The target is the MSP domain of Scs2, a vesicle-associated membrane protein-associated protein from Saccharomyces cerevisiae.

Target sequence: AVEISPDVLVYKSPLTEQSTEYASISNNSDQTIAFKVKTTAPKFYCVRPNAAVVAPGETIQVQVIFLGLTEEPAADFKCRDKFLVITLPSPYDLNGKAVADVWSDLEAEFKQQAISKKIKVKYL

Starting nanobody, numbered sequentially along its chain: QLQLVESGGGLVQAGGSMRLSCAASGSISGYVMGWHRQAPGKQRELVAAIYDGRTRYDDSVKGRFTISRDNTKNTVYLQMNSLKVEDTAVYYCARDQDDLSDNEYWGQGTQVTVSS

In silico complex, binder last:
């Protein structure tokens, strides 16, 4: 099975500074998968890699870099940012192409086998 | 389908101020809105973004530029103060993608020219 963690990314003060948290994608299946990371808050995060393949038995770490705000939010601000990690079977050699270039084709063929997970964000 | 139309650009002397507007044909509430710029011979770069009460600025404009929005008018603003010749560029308004869509919308751009 494909496992995606954590459920929640936590970024600590000061929120005006850049900081990095990590998500993990483990491919415990016998088939190569591709993943793509989407967010409700583009331009406030940098995700590296935001798409890649994961071989059977492999785990990949995804850097989720919070880029920092202009000023600290109010103490009672409730962050509603989300990330969506979507995986699809990727049974074909990409022939040097990036996952982003083939994603539409994979989606069209394999969307019934997609696995996705929403990851919440919390400020501390 | 969503259309973004920038206005307010023009010629200004260094040290001056200018306010750009971006009128959207649909809702901007709940989306990341941003201003980008492209100087001659350079790549388009993010200048400012606004989302859910939060802002982020490129270091080169921090303290001089202010992004704001009026959701009831579906309009985003960029107030530019203490303008420098280096701020000369075509300025573009954008609405970024959300977690259910890869759509990103851009305006046609408005020229800002800062003379010394």
């Amino acid at each position: 099975a494909v496992e995606i963690s954590p459920d929640v990314l936590v970024y600590k003060s000061p929120l005006t500074e850049q900081s990095t948290e990590y998500a993990s994608i483990s491919n415990n299946s016998d088939q190569t998968i591709a993943f793509k990371v989407k967010t409700t808050a583009p331009k406030f995060y940098c995700v590296r890699p935001n798409a890649a393949v994961v071989a059977p038995g492999e785990t990949i770490q995804v850097q989720v870099i919070f880029l920092g705000l202009t000023e600290e939010p109010a103490a009672d601000f409730k962050c509603r940012d989300k990330f969506l990690v979507i995986t699809l079977p990727s049974p074909y050699d990409l022939n040097g192409k990036a996952v982003a270039d083939v994603w539409s084709d994979l989606e069209a063929e394999f969307k019934q086998q997609a696995i996705s997970k929403k990851i919440k964000v919390k400020y501390l | 389908q969503l259309q973004l139309v920038e206005s307010g650009g023009g010629l200004v002397q260094a040290g001056g101020s200018m306010r750009l507007s971006c009128a959207a044909s649909g809702s901007i509430s709940g989306y990341v809105m941003g201003w980008h710029r492209q100087a001659p011979g350079k790549q388009r770069e993010l200048v400012a973004a606004i989302y859910d009460g939060r802002t982020r600025y490129d270091d080169s404009v921090k303290g001089r530029f202010t992004i704001s929005r009026d959701n009831t008018k579906n309009t985003v603003y960029l107030q530019m103060n203490s303008l420098k010749v280096e701020d000369t560029a075509v300025y573009y308004c954008a609405r970024d993608q959300d977690d259910l869509s890869d759509n990103e919308y851009w305006g046609q751009g408005t020229q800002v020219t800062v003379s010394s």

All structures and outcomes here are computational predictions: each effect on binding is computed from an interface score, not measured in an experiment.

Step 1 makes the binder mutations Thr55Asn and Arg56Ile in CDR2 and Asp99His in CDR3, and is strongly disfavored by the calculation. In the starting design, Thr55 hydrogen-bonds to target Thr70, while binder Arg56 lies against target Phe44, Leu67 and Gly68 and bonds to the backbone of Lys43. Binder Asp99 only grazes the surface. An isoleucine side chain cannot donate arginine's hydrogen bond, but the mutant has no reliable placement, so the cause is uncertain. The starting sequence remains the working design.

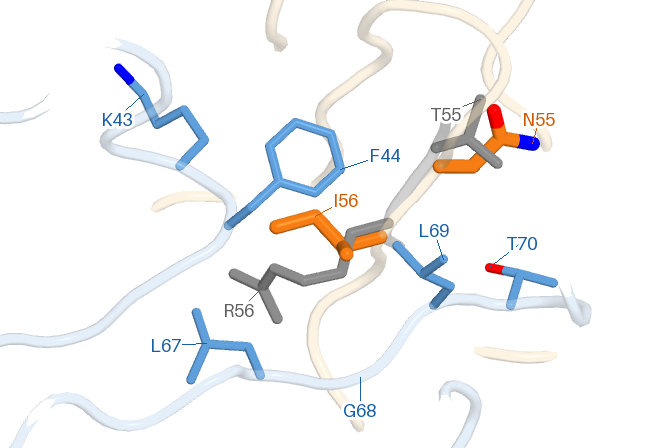
Arg56Ile and Thr55Asn near target Lys43, Phe44 and Thr70, with old side chains in gray, new ones in orange and target residues in blue. Each close-up shows one of several predicted models, with close polar atoms joined by dashes; the description keeps to bonds found in a majority of the models.

Step 2 pairs Arg54His with Leu100Tyr and comes out far behind in the prediction. Binder Arg54 forms a salt bridge with target Asp81, hydrogen-bonds to Tyr123 and rests against Leu69 and Phe77, whereas binder Leu100 hardly reaches target Lys38. Histidine is shorter than arginine and mostly uncharged, so it probably cannot maintain that network. No dependable complex emerges to test the idea, and both mutations are dropped.

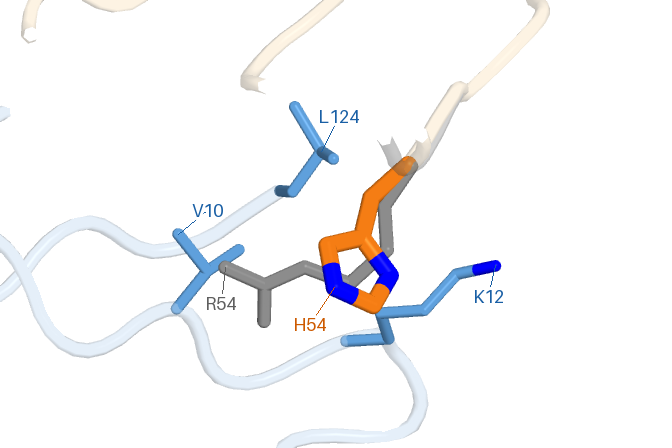
Arg54His, with the old binder laid onto the new pose, near target Val10, Lys12 and Leu124.

Step 3, combining Ala49Ile, Ile50Trp and Tyr51His in CDR2, is predicted to weaken binding. The larger Ile49 touches target Lys43 as well as Phe44, but binder Trp50 finds no lasting partner. Binder His51 keeps only target Phe44, where tyrosine also covered Thr40 and Ala41. Despite some gains elsewhere, binder Val32 and Leu46 lose their hold on the target loop from Ala41 to Lys43. The added bulk may disturb the fit against that loop, and the set is discarded.

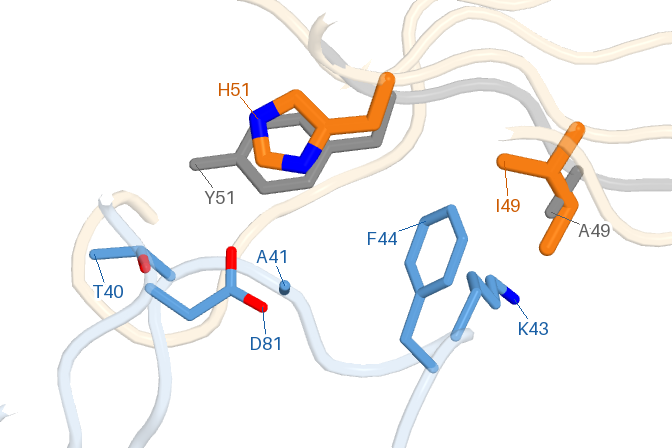
Tyr51His and Ala49Ile beside target Thr40, Ala41, Lys43 and Phe44.

Step 4 introduces Asp96Leu, Gln97Lys and Leu100Phe in CDR3 and is predicted to strengthen binding greatly. Where leucine merely brushed target Lys38, binder Phe100 makes a backbone hydrogen bond to it and settles against a patch formed by target Lys38 to Thr40, Lys82 to Leu84, and Lys118. A broad ring suits this largely strand-built surface, since lysine stems and leucine offer plenty of hydrocarbon. Binder Leu96 retains contact with target Lys43 but leaves Pro42, which binder Lys97 now meets. The contacts point to phenylalanine as the main contributor, though it is not tested alone. All three mutations enter the working design.

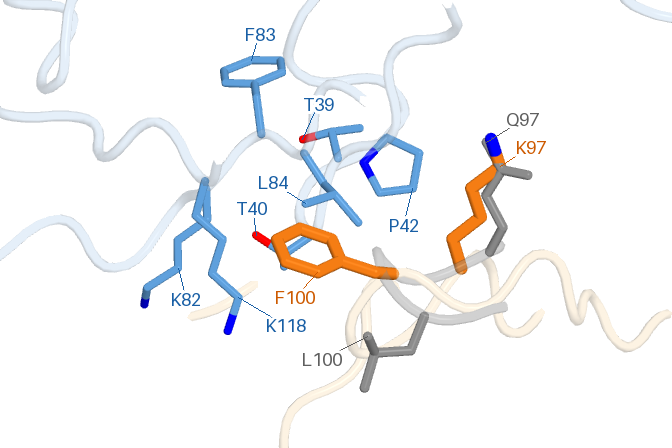
Leu100Phe and Gln97Lys with target Thr39, Thr40, Pro42, Lys82, Leu84 and Lys118.

Step 5 tries Asp52Glu with Arg56Met and is far inferior by the score. Binder Glu52 preserves the salt bridge to target Arg80 and the contact with Phe77, but brings its negative charge near Asp81. Binder Met56 still touches target Phe44, yet gives up arginine's packing on Leu67 and Gly68 and its bonds to the Lys43 and Gly68 backbones. Binder Val32 and Leu46 also disengage. Both charge repulsion and methionine's lack of a side-chain donor could contribute, and neither mutation is kept.

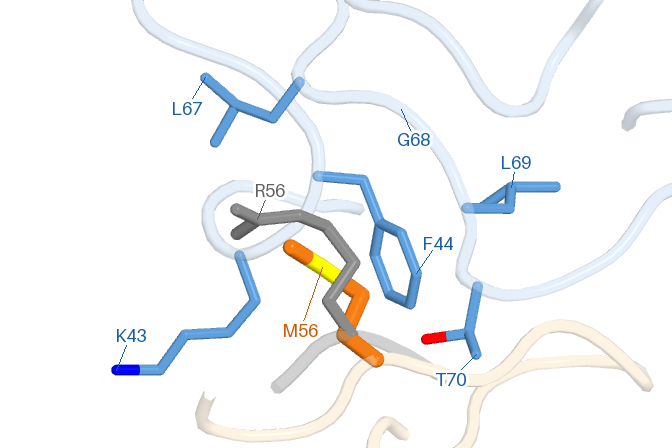
Arg56Met among target Lys43, Phe44, Leu67 and Gly68.

In step 6, Lys97Val, Phe100Leu and Asn103Leu together are predicted to impair binding. Binder Leu100 holds target Lys38 to Thr40 and Leu84, but falls short of Lys82, Phe83 and Lys118 and lacks the backbone bond. Binder Val97 only skims target Pro42, binder Leu96 slips off target Lys43, and binder position 103 has no stable contact in either form. New contacts from binder Asp98 apparently do not make up for the thinner packing, so the working design stands.

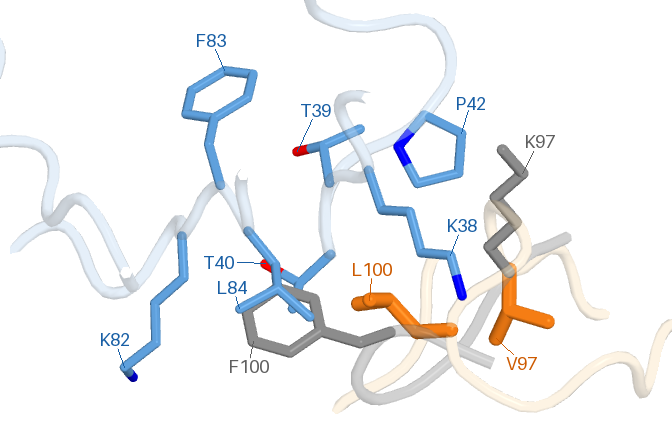
Phe100Leu and Lys97Val with target Lys38 to Thr40, Pro42 and Lys82 to Leu84.

Step 7 combines Arg54His, Thr55Leu and Leu96Ile, and the calculation disfavors it heavily. The residues replaced serve target Asp81 and Tyr123, Thr70, and Lys43, respectively. The mutant cannot be placed with confidence, so its contacts explain nothing. Arg54His is shared with step 2, which suggests that the arginine's charge and reach matter, although other mutations accompany it both times. Nothing is carried forward.

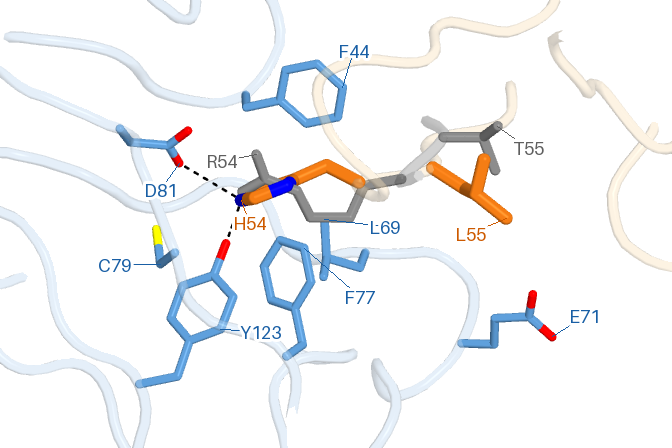
Arg54His and Thr55Leu near target Leu69, Phe77, Asp81 and Tyr123.

Step 8, Asp52Glu with Tyr57His, leaves predicted binding about the same. Binder Glu52 again bridges to target Arg80 while approaching Asp81, and this time loses Phe77. Binder His57 keeps tyrosine's contact with target Thr70 and adds hydrogen bonds to it, as binder Thr55 gives one up. The gains and losses may simply cancel, and the pair is not adopted. Since glutamate is tolerated here, Arg56Met becomes the likelier cause of the drop in step 5.

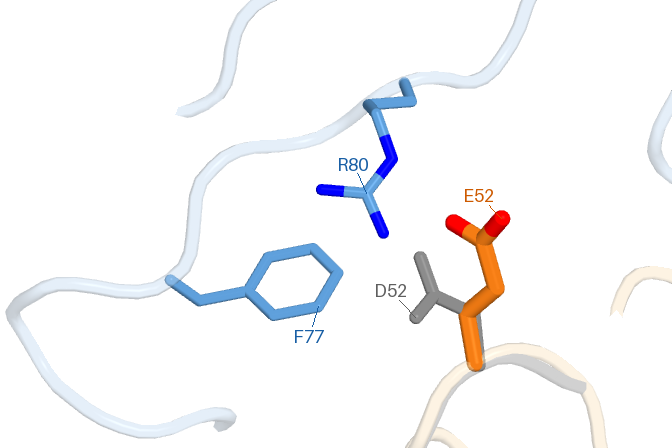
Asp52Glu beside target Phe77 and Arg80.

Step 9 brings in Thr55Leu, Lys97Tyr and Asp102Tyr and comes out behind in the prediction. Binder Leu55 retains the main-chain bonds to target Thr70 but has no hydroxyl for the side-chain bond. Binder Tyr102 exchanges a salt bridge with target Lys36 for packing against Lys38, while binder Tyr97 sits on target Pro42 as lysine did. The lost polar interactions plausibly outweigh the contacts gained nearby, and the working design is unchanged.

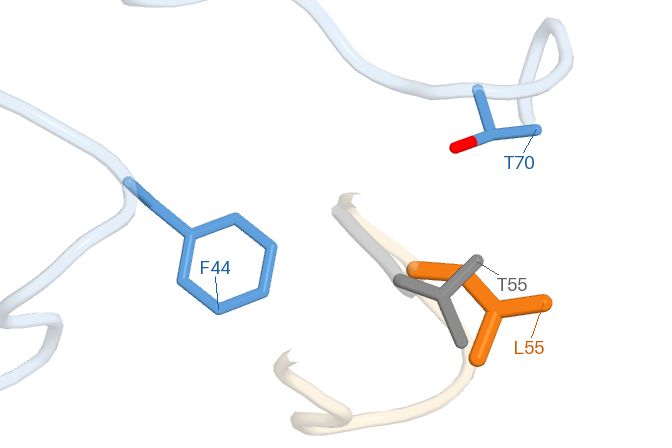
Thr55Leu with target Phe44 and Thr70.

Step 10 joins Arg56Tyr to Phe100Ile and is predicted to weaken binding severely. It removes both the arginine that bonds to the backbones of target Lys43 and Gly68 and the ring that spans the patch around Leu84. Rigid tyrosine and branched isoleucine may be poor fits for these sites, but with no trustworthy model of the complex their effects cannot be traced. Both are set aside.

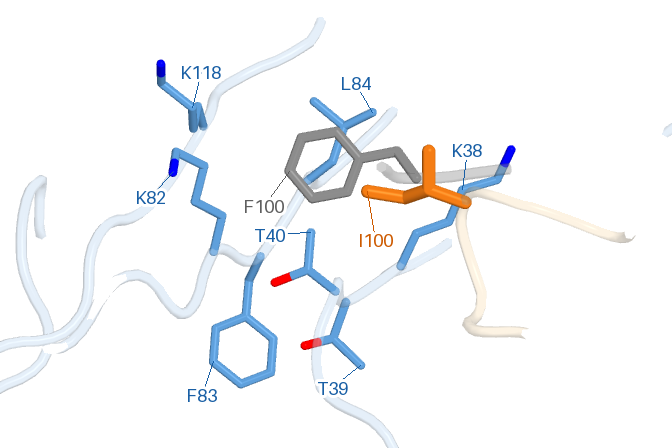
Phe100Ile with target Lys38 to Thr40, Lys82 to Leu84 and Lys118.

With Arg56Ile, Lys97Ile and Phe100Leu, step 11 is markedly inferior by the score. Binder Ile56 keeps nonpolar contact with target Phe44 and Leu67 but makes no bonds to the target backbone. Binder Leu100 leaves the phenylalanine's patch for target Lys36 and Val37, and binder Ile97 has only a glancing contact with target Pro42. CDR2 and CDR3 both seem to lose their anchorage, and the mutations are not retained.

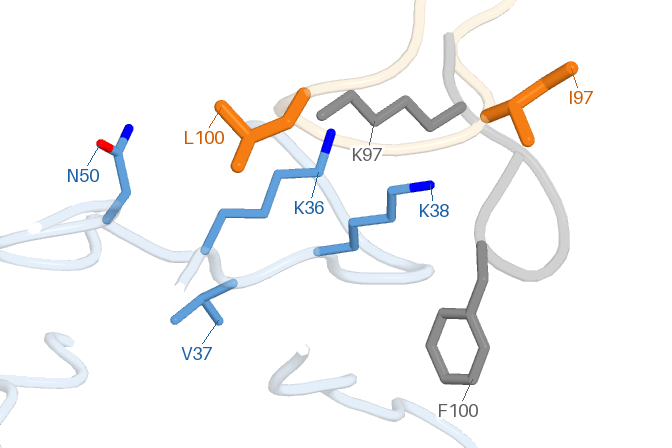
Phe100Leu and Lys97Ile, with the old binder laid onto the new pose, near target Lys36, Val37 and Lys38.

Step 12 makes Leu96Asn, Lys97Val and Phe100Leu and comes out slightly ahead in the prediction. The mutated residues themselves touch less: Asn96 leaves target Lys43, binder Val97 has no persistent contact, and binder Leu100 covers only target Lys38 to Thr40 and Leu84. Target Lys43, however, gains a salt bridge with binder Glu104 and contact with binder Ala49. Step 6 differs only in having Leu96 and Leu103, so asparagine at one or both binder positions accounts for the better result, perhaps by letting that bridge form. This variant becomes the working design.

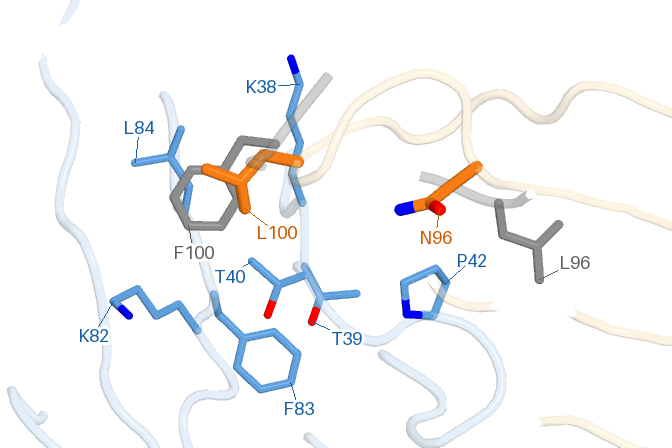
Phe100Leu and Leu96Asn with target Lys38 to Thr40, Pro42 and Leu84.

Step 13 applies Asp52Glu, Asn96Leu and Leu100Phe and is roughly level by the score. Binder Phe100 recovers its wide patch and its backbone bond to target Lys38. Binder Leu96 returns to target Lys43, which loses binder Glu104 and Ala49, while binder Glu52 leaves target Phe77 and sits near the like charge of Asp81. Any benefit from the ring may be offset by those losses, and the working design stays as it is.

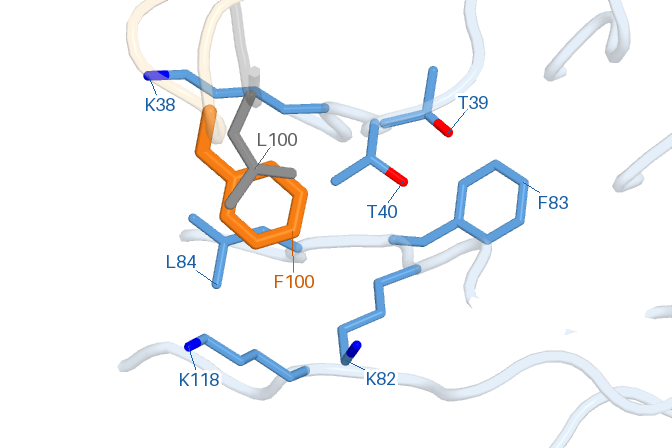
Leu100Phe with target Lys38 to Thr40, Lys82 to Leu84 and Lys118.

In step 14, Arg56Asn and Tyr57Leu make no appreciable difference to predicted binding. Binder Asn56 no longer reaches target Leu67 and Gly68, but it still touches Phe44 and hydrogen-bonds to the Lys43 backbone. Methionine and isoleucine lacked that bond, which suggests that a well-placed donor matters more here than positive charge. Binder Leu57 rests on target Thr70 as tyrosine did. The pair is tolerated but not taken up.

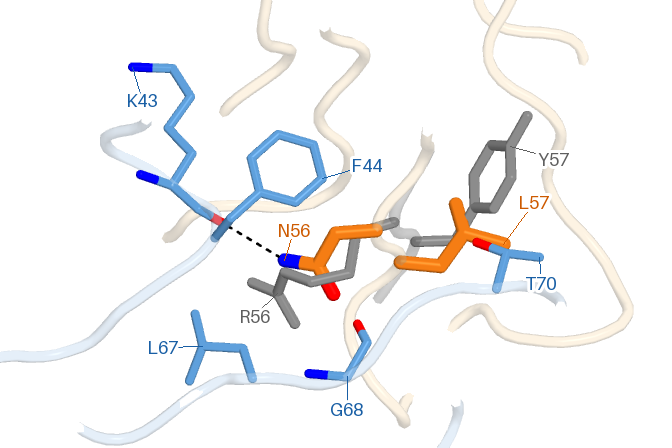
Arg56Asn and Tyr57Leu near target Lys43, Phe44, Leu67, Gly68 and Thr70.

Step 15 changes the same positions with Arg56Trp and Tyr57Thr and is disfavored by the calculation. The binder docks differently, with its Trp56 against target Gln18, Cys46, Arg48 and Ile65 instead of the site around Phe44. Binder Thr57 loses target Thr70 and finds no replacement. The indole may be too bulky for arginine's site, although the shift could involve both mutations. Neither is kept.

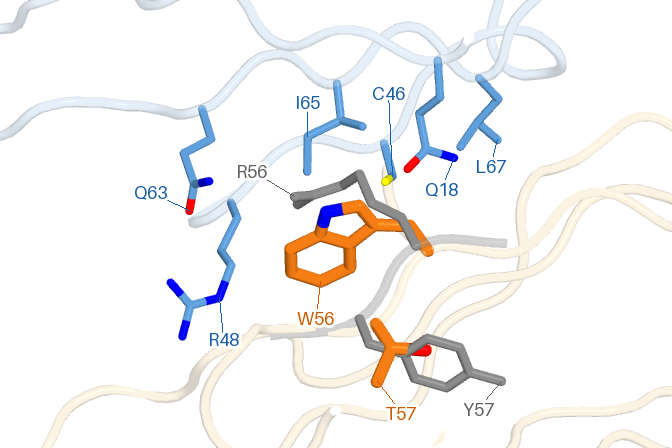
Arg56Trp and Tyr57Thr, with the old binder laid onto the new pose, near target Gln18, Cys46, Arg48 and Ile65.

Step 16, Tyr51Ile with Glu104Asp, roughly ties with the working design in the prediction. Binder Ile51 keeps target Phe44 but gives up Ala41, and binder Asp104 still forms the salt bridge to target Lys43 despite its shorter side chain. Each replacement preserves the main chemistry of its position, which probably explains the small effect. The working design keeps its tyrosine and glutamate.

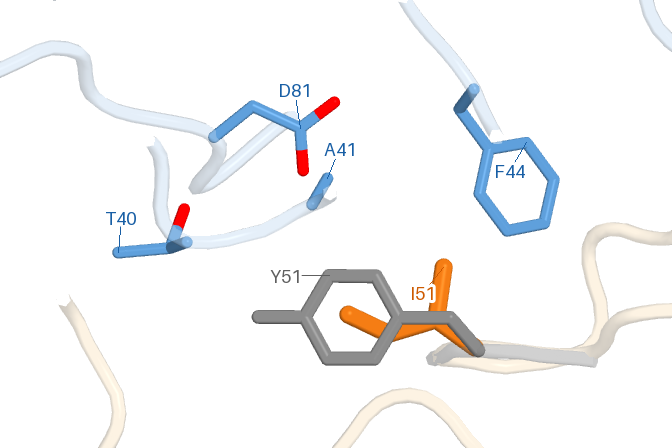
Tyr51Ile beside target Thr40, Ala41, Phe44 and Asp81.

Step 17 pairs Leu100Phe with Glu104Phe and is predicted to improve binding slightly. Binder Phe100 extends leucine's footprint to target Lys82, Phe83 and Lys118. Binder Phe104 trades the salt bridge for packing against target Pro42 and Lys43, and the binder's framework His36 gains a hydrogen bond to that lysine. A ring against the lysine, together with a new polar partner, may compensate for the lost charge pair. The gain cannot be divided between the mutations, and both join the working design.

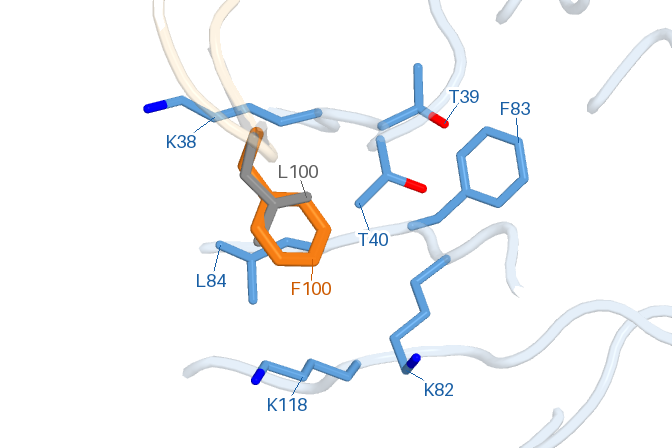
Leu100Phe among target Lys38, Thr40, Lys82, Phe83, Leu84 and Lys118.

Step 18 tests Tyr51Ile with Arg56Gly and falls far behind in the prediction. Without a side chain, binder Gly56 loses the bond to target Lys43 and the packing on Leu67 and Gly68, and scarcely meets Phe44. Binder Ile51 again gives up target Ala41. The links from binder His36 to target Lys43 and from binder Asp52 to target Arg80 also break. Because Tyr51Ile was tolerated in step 16, glycine is the likelier cause, and the pair is rejected.

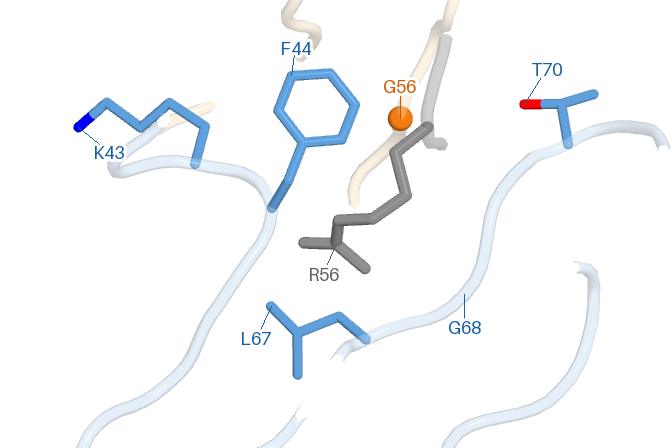
Arg56Gly with target Lys43, Phe44, Leu67, Gly68 and Thr70.

Step 19 combines Asp52Glu, Tyr57His and Asp99Pro, and the calculation shows no clear preference. As in step 8, binder Glu52 keeps the bridge to target Arg80 but loses Phe77 and nears Asp81, while binder His57 adds hydrogen bonds to target Thr70. Binder Pro99 stays at the fringe of target Thr39 and Thr40, like the aspartate before it. The changes appear to balance, and none is adopted.

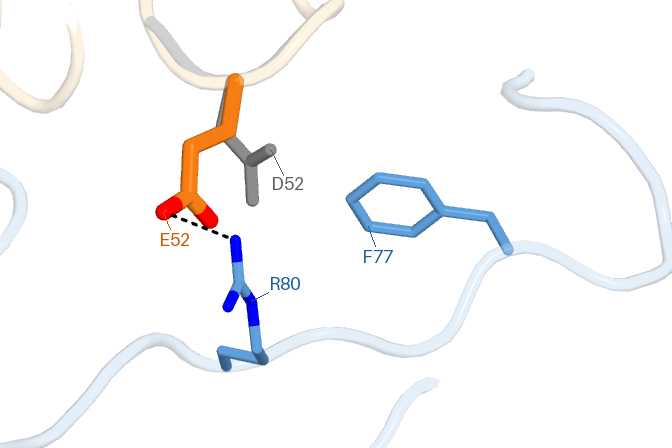
Asp52Glu next to target Phe77 and Arg80.

The best design overall is the one from step 17, which differs from the start by Asp96Asn, Gln97Val, Leu100Phe and Glu104Phe, all in CDR3. It is far superior to the starting nanobody by the score, and its interface is modelled with confidence.

Final sequence: QLQLVESGGGLVQAGGSMRLSCAASGSISGYVMGWHRQAPGKQRELVAAIYDGRTRYDDSVKGRFTISRDNTKNTVYLQMNSLKVEDTAVYYCARNVDDFSDNFYWGQGTQVTVSS

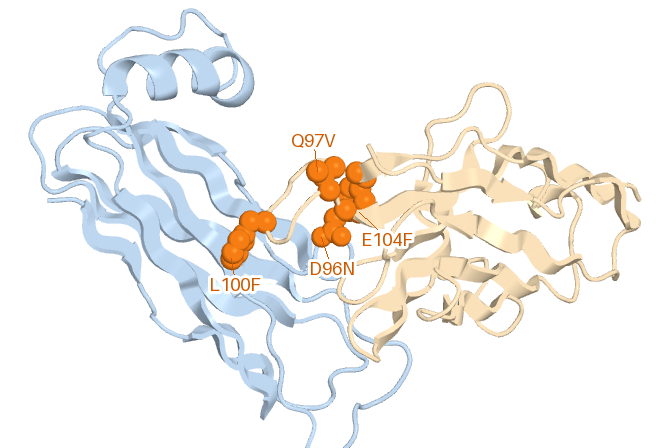
The whole final complex, with the target in pale blue, the binder in pale orange and the side chains that differ from the start as orange spheres.

The predictions favor a binder that preserves the polar network of CDR2. Its Arg54 supplies a long, positive side chain for target Asp81 and Tyr123. Binder position 56 is best served by a residue that touches target Phe44 and hydrogen-bonds to the Lys43 backbone, as arginine and asparagine do. Binder Thr55 offers a hydroxyl to target Thr70, and an acid at binder position 52 pairs with target Arg80, with no evident advantage for glutamate. There is more latitude at binder position 51, which accepts tyrosine or isoleucine, and at 57, which accepts tyrosine, histidine or leucine.

In CDR3, the predictions lean toward phenylalanine at position 100 to cover target Leu84 and the surrounding lysines, though leucine serves in some combinations. Binder Asp102 provides a countercharge for target Lys36. Target Lys43 can be met by an acid or a phenylalanine at binder position 104, both seen alongside binder Asn96.

The calculation disfavors binders carrying histidine at 54, a nonpolar or aromatic residue or glycine at 56, leucine at 55, or added bulk at 49 and 50 together with histidine at 51. Every step changes several residues at once, so these preferences are inferences, firmest where different combinations agree.